# Designing a minibinder for a DUF7344 domain-containing protein

Target sequence: MCSQLSEPRCYVLLGARRRREVLRALQDLETPVSVRRLAEAIAASEPEERDRDIIERIHLTLHHNHLPRLAAAQVVDYDSDDGTVTQAANFGTLVGVLERVNASERPWADCME

Starting binder: SPPMTPAEARELLDLITVPVAEAESPEEMGILKLAIAQFSEAPEAKAYIRERLGSSDVSPESRAALRIILAEVERIDAQ

Predicted structure:
């Protein structure tokens, strides 16, 4: 049974910049995609970050932290044995919340009345 | 659109507390404050925070995070 992803849980997932970068990259990449290819796409969006060590660091944090959390929320399917990622049932929901957050340009509590 | 139940409020508070304790940037905290704002709509939101603060099971990191969450709820209520 697929857990429905609540708006507050979306905010928790979107707190990490790296998870937001994963979502943006997966919107543009054909899936299934390798974690390494995903890490390379994220690194390429960092104009000062062309170091081979940065790609490996991103890869490790995706593998150990971000992809497992996104998979637990059914945002992605992460096959850690094959090192591949696909979009899952809650991907569209989380991207929808990300787009609302970006459109506000002021996601902090001062925008609430 | 029904009000958050007490069980939902407690679950949401627990969901938020660890990420707030672990937040590493103002940007991350800014987004987490959106989750805190949703929690603040719970009836008795401050009481749930104080309940957790009174518990002996709460780690020092979670206790600090709960104080941050309480301050934010109080700030929202003052607006």
């Amino acid at each position: 049974m697929c857990s429905q992803l609540s708006e507050p849980r979306c905010y928790v997932l979107l707190g990490a910049r790296r998870r937001r970068e994963v979502l943006r990259a997966l919107q543009d990449l054909e899936t299934p995609v390798s974690v390494r290819r995903l890490a390379e796409a994220i690194a390429a969006s960092e104009p000062e970050e062309r170091d081979r060590d940065i790609i490996e660091r991103i890869h490790l944090t995706l593998h150990h932290n971000h992809l497992p959390r996104l998979a637990a929320a059914q945002v992605v399917d992460y096959d850690s044995d094959d090192g591949t990622v696909t979009q899952a049932a809650n991907f569209g929901t989380l991207v929808g919340v990300l787009e609302r957050v970006n459109a506000s340009e002021r996601p902090w509590a001062d925008c609430m009345e | 659109s029904p009000p958050m139940t007490p069980a939902e409020a407690r679950e949401l508070l627990d969901l938020i507390t660890v990420p707030v304790a672990e937040a590493e940037s103002p940007e991350e905290m800014g987004i987490l404050k959106l989750a805190i704002a949703q929690f603040s709509e719970a009836p008795e939101a401050k009481a749930y925070i104080r309940e957790r603060l009174g518990s002996s099971d709460v780690s020092p990191e979670s206790r600090a995070a709960l104080r941050i969450i309480l301050a934010e709820v109080e700030r929202i209520d003052a607006q």

All structures here are predicted, and every effect on binding reflects a model's judgment of the interface, not a measurement.

## Trial 1

What does swapping E to I at position 22, in the binder's first helix, do?

The design becomes less likely to bind, by the model. E22 only grazes target R69, and isoleucine keeps no consistent contact. Losing a negative charge near that arginine may be the cost.

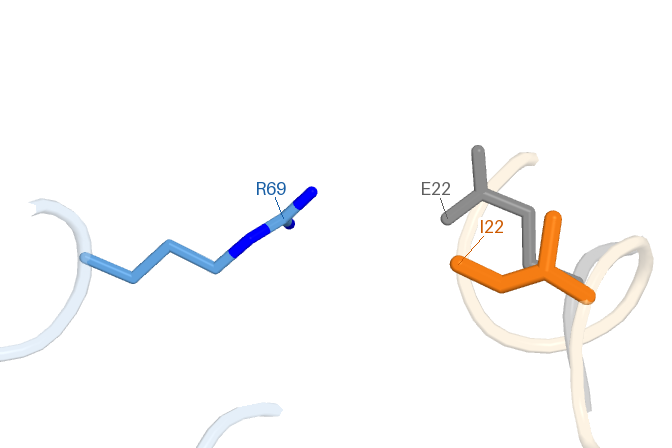
E to I at position 22 near target R69, with the old side chain gray, the new one orange and target residues blue. Each close-up shows one of several predicted models, with close polar atoms joined by dashes; a bond that most other predictions lack is treated as absent in the text.

## Trial 2

How does L to Q at position 34, in the binder's second helix, fare?

The model finds binding far less likely. L34 rests against target Y11 and M112, while glutamine keeps only Y11. Its polar amide may suit this largely nonpolar surface poorly.

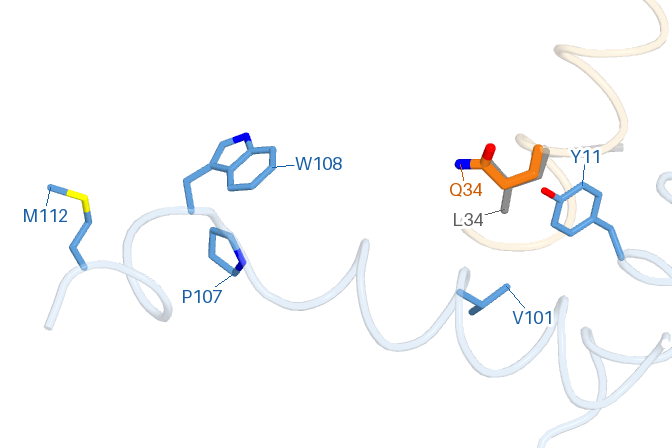
L to Q at position 34, with target Y11 and M112.

## Trial 3

What follows from I to V at position 31, in the second helix?

Predicted chances of binding fall sharply. I31 nestles among target Y11, L14, G15 and R20, but the valine variant cannot be placed reliably. Being one carbon shorter, valine probably underfills this site.

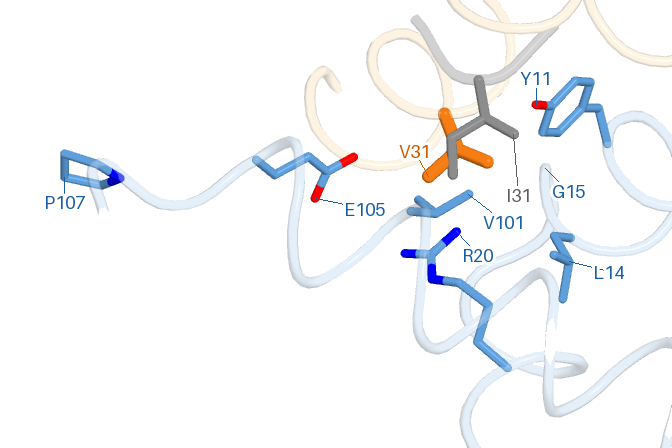
I to V at position 31, with target Y11, L14, G15 and R20.

## Trial 4

What about E to N at position 28, also in the second helix?

This variant is much less likely to bind, by the model. E28 lies against target G15, whereas asparagine hydrogen-bonds to target R20. The binder moves, gaining contacts through its M4 and E8 but losing some through P19, I31 and Q38. The rearrangement may outweigh the new bond.

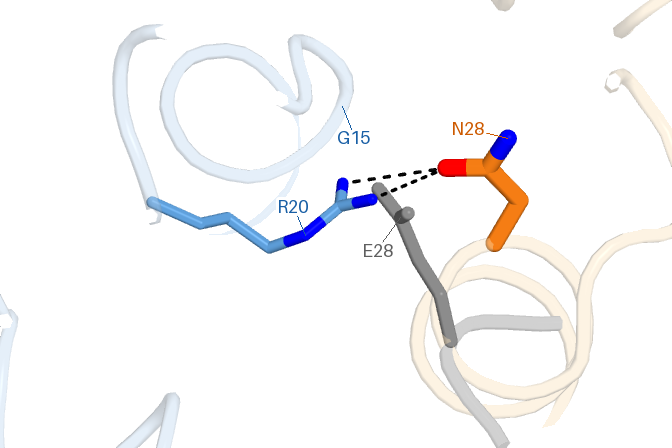
E to N at position 28, with target G15 and R20 and the old binder overlaid on the new pose.

## Trial 5

How does the model respond to Q to W at position 38, in the second helix?

It rates binding about as likely as before, so the start remains the running best. Q38 touches target P8 and Y11, and tryptophan touches E7 and P8 as the binder resettles. There seems to be room for bulk, but no reward.

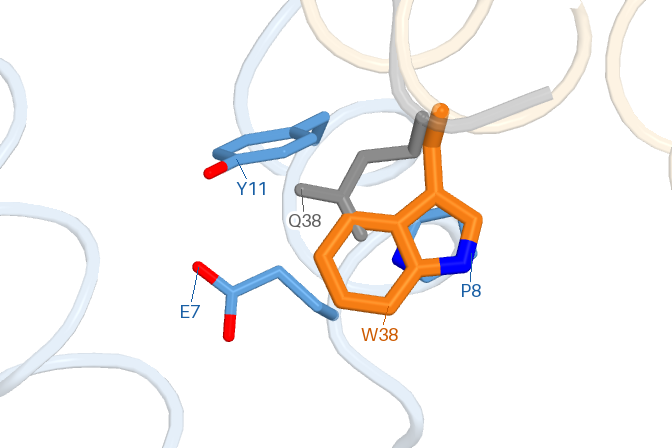
Q to W at position 38, with target E7, P8 and Y11.

## Trial 6

What happens with E to S at position 28?

Binding becomes more likely, by the model, and this is the new running best. Serine keeps the contact with target G15 and hydrogen-bonds to both its backbone and target R20. The binder adjusts, bringing its L32 against G15 while its I31 and Q38 each shed a contact. Glycine leaves the backbone accessible, which probably suits a short hydroxyl side chain.

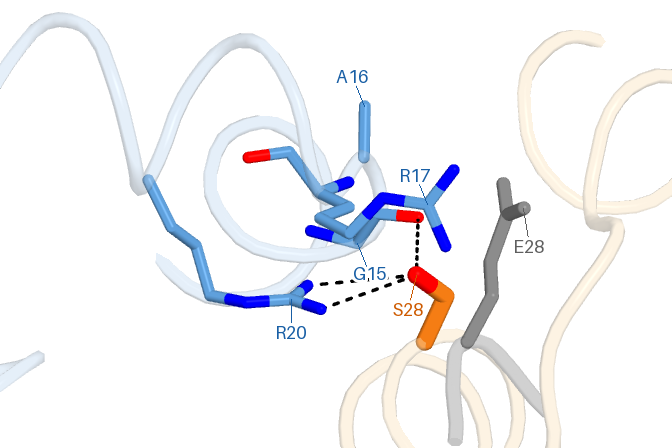
E to S at position 28, with target G15, A16, R17 and R20.

## Trial 7

With S28 in place, what does I to F at position 16, in the first helix, do?

The design is far less likely to bind, the model says. I16 just brushes target V12, and phenylalanine finds no lasting partner. Binder L12, L15 and P19 lose their contacts with target P8, R9 and V12, respectively, as others form nearer the binder's N-terminus. The ring may disturb how this helix sits.

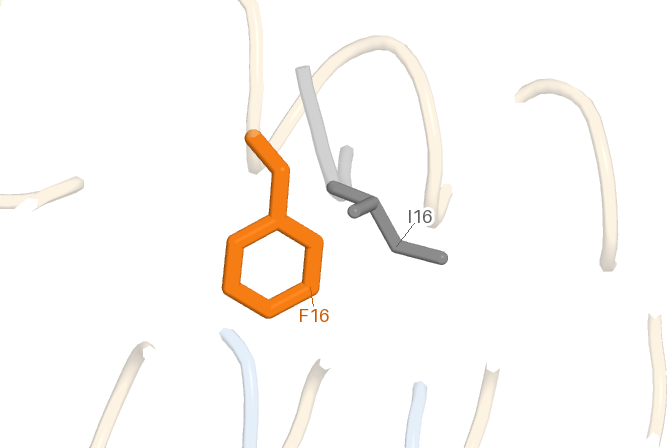
I to F at position 16, with the old binder overlaid on the new pose and no target residue near enough to draw.

## Trial 8

How does L to Y at position 34 compare with the running best?

Its modelled likelihood of binding is much lower. Both side chains touch target Y11, but with tyrosine the binder slides, pulling its P19 off target V12 and its S28 and L32 off target G15. The rigid ring may not fit the original arrangement.

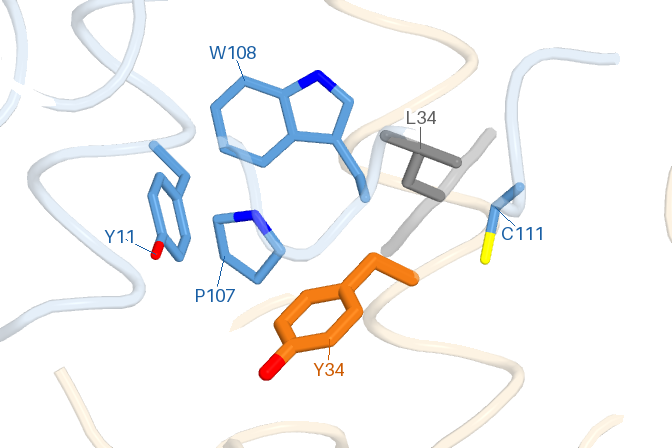
L to Y at position 34, with target Y11 and W108 and the old binder overlaid on the new pose.

## Trial 9

What comes of E to Y at position 27, in the second helix?

By the model, binding is far less likely. E27 forms a salt bridge with target R20 and touches target M112, while the tyrosine variant has no dependable placement. The lost charge pair is a likely cause, though added bulk could contribute.

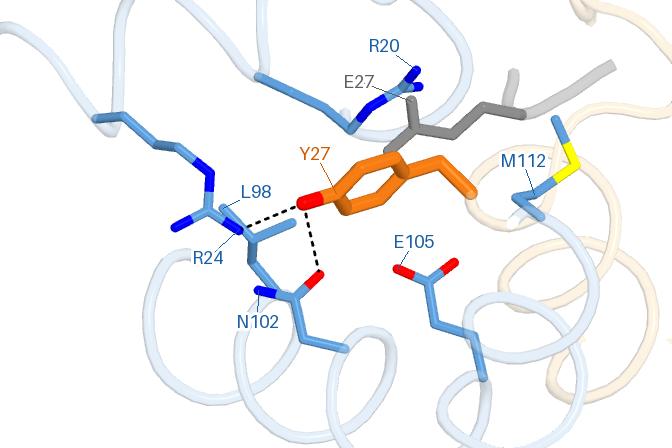
E to Y at position 27, with target R20, E105 and M112.

## Trial 10

What is the effect of L to M at position 15, in the first helix?

The predicted chance of binding is essentially unchanged, and leucine stays. Methionine keeps leucine's contacts with target R9 and V12 and also reaches P8. That extra touch apparently adds little.

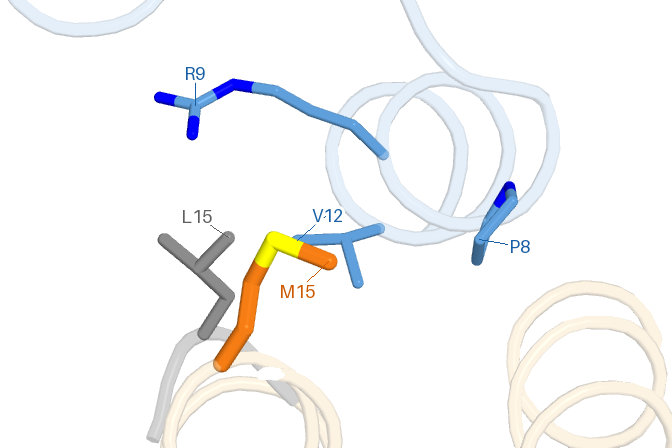
L to M at position 15, with target P8, R9 and V12.

## Trial 11

Where does I to W at position 31 leave the design?

It is less likely to bind, by the model. I31 meets target Y11, L14, R20 and V101, and tryptophan trades Y11 for L98. Binder I16 and L34 gain contacts, but P19 and S28 lose theirs with target V12 and G15. Given the valine result, this site seems sensitive to size in both directions.

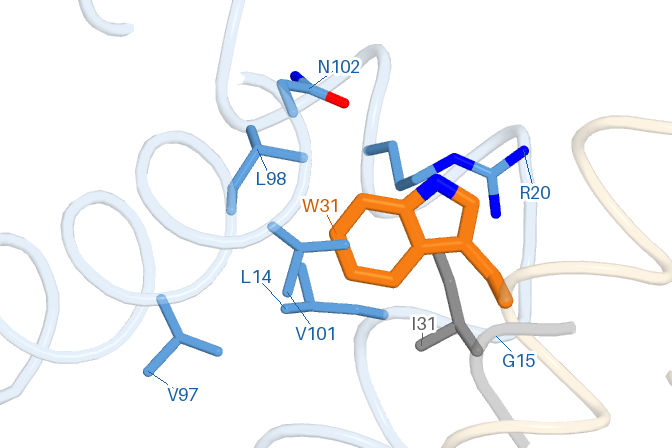
I to W at position 31, with target L14, R20, L98 and V101.

## Trial 12

What does S to D at position 28 do?

The model judges binding more likely, so this becomes the running best. Serine's hydrogen bonds give way to a salt bridge with target R20 and a hydrogen bond to the backbone of target R17. Aspartate also sits against target G15 and A16, and binder I31 regains G15. Charge and reach probably work together: asparagine is similar in size but neutral, while the longer glutamate makes neither bond.

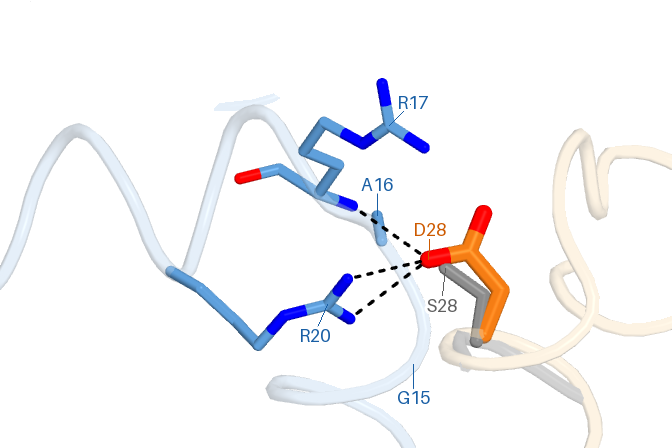
S to D at position 28, with target G15, A16, R17 and R20.

## Trial 13

With D28 in place, how does L to Y at position 34 fare?

Binding is again far less likely, by the model. Tyrosine keeps leucine's contact with target Y11 and adds E7, but the binder docks differently. The same outcome on two backgrounds suggests the ring itself fits poorly.

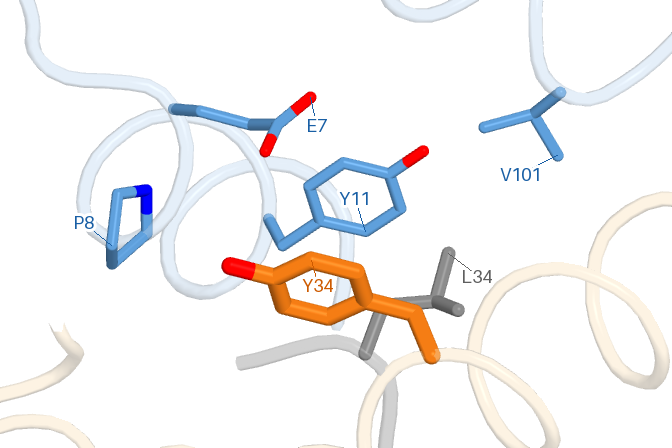
L to Y at position 34, with target E7, P8, Y11 and V101.

## Trial 14

What follows from L to E at position 15?

The model sees little difference in the likelihood of binding, and the swap is not kept. L15 leans on target R9, whereas glutamate merely skims V12 and forms no salt bridge. Like the methionine result, this suggests a tolerant position.

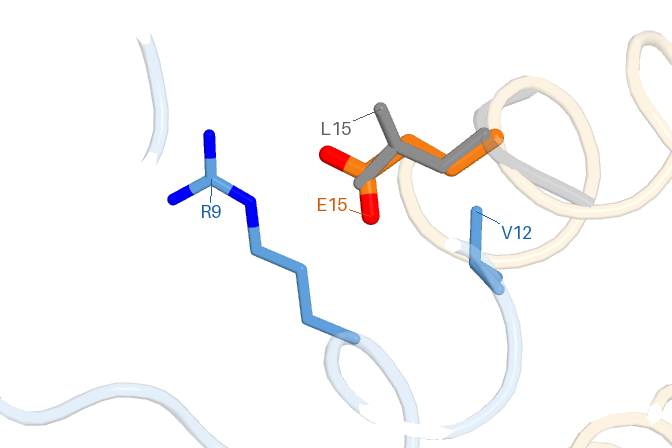
L to E at position 15, with target R9 and V12.

## Trial 15

How does Q to N at position 38 turn out?

The modelled chance of binding drops. In the running best, Q38 hydrogen-bonds to target E7 and rests against E7 and P8, but the shorter asparagine hardly reaches either. Since tryptophan was tolerated earlier, reach may matter more than that hydrogen bond.

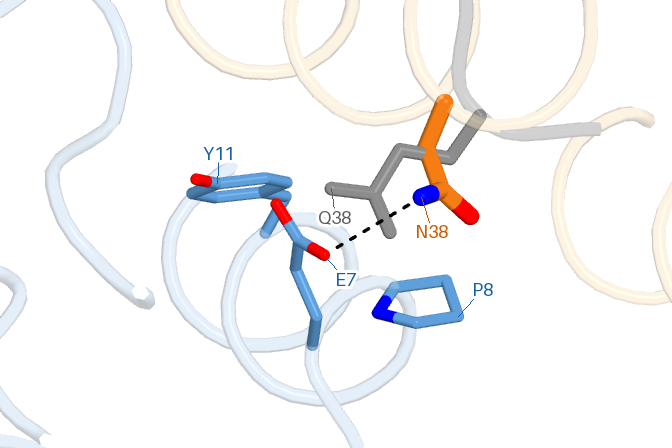
Q to N at position 38, with target E7, P8 and Y11.

## Trial 16

What happens with L to K at position 34?

The design is about as likely to bind, by the model, so leucine remains. Lysine retains target Y11 and adds V101, while binder A35 loses Y11. Its long, flexible carbon chain may substitute for leucine in a way that glutamine and tyrosine cannot.

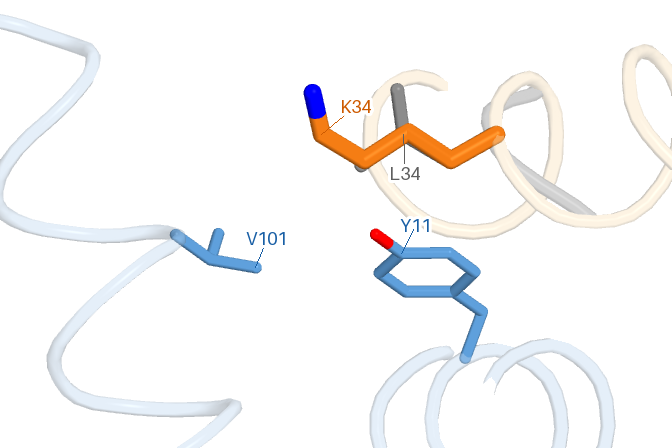
L to K at position 34, with target Y11 and V101.

## What the target wants

The best design overall comes from trial 12 and differs from the start only by E to D at position 28. By the model, it is far more likely to bind, and its interface is predicted with confidence.

Final binder: SPPMTPAEARELLDLITVPVAEAESPEDMGILKLAIAQFSEAPEAKAYIRERLGSSDVSPESRAALRIILAEVERIDAQ

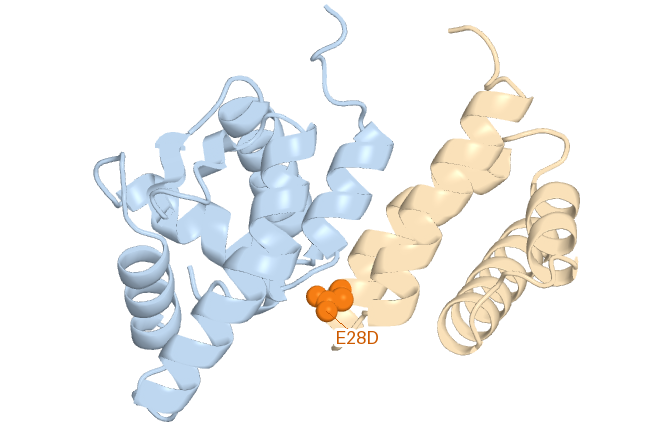
The final complex, with the target pale blue, the binder pale orange and the changed side chain, D28, as orange spheres.

The predictions favor two acidic binder residues, E27 and D28, paired with target R20. At position 28, a short side chain that also bonds to the target backbone does best, with aspartate ahead of serine. Beside them, binder I31 supplies a medium-sized hydrophobic group among target Y11, L14, G15, R20 and V101.

Binder position 34 favors a nonaromatic carbon chain, leucine or lysine, against target Y11, and position 38 needs enough length to reach target P8. In the first helix, binder L12, L15 and P19 cover target P8, R9 and V12, with position 15 forgiving. Binder E22, which ends up in a salt bridge with target R69, appears worth keeping acidic.

The predictions argue against aromatic rings at binder positions 16, 27, 31 and 34, and against isoleucine at 22, asparagine at 28 or 38, valine at 31 and glutamine at 34.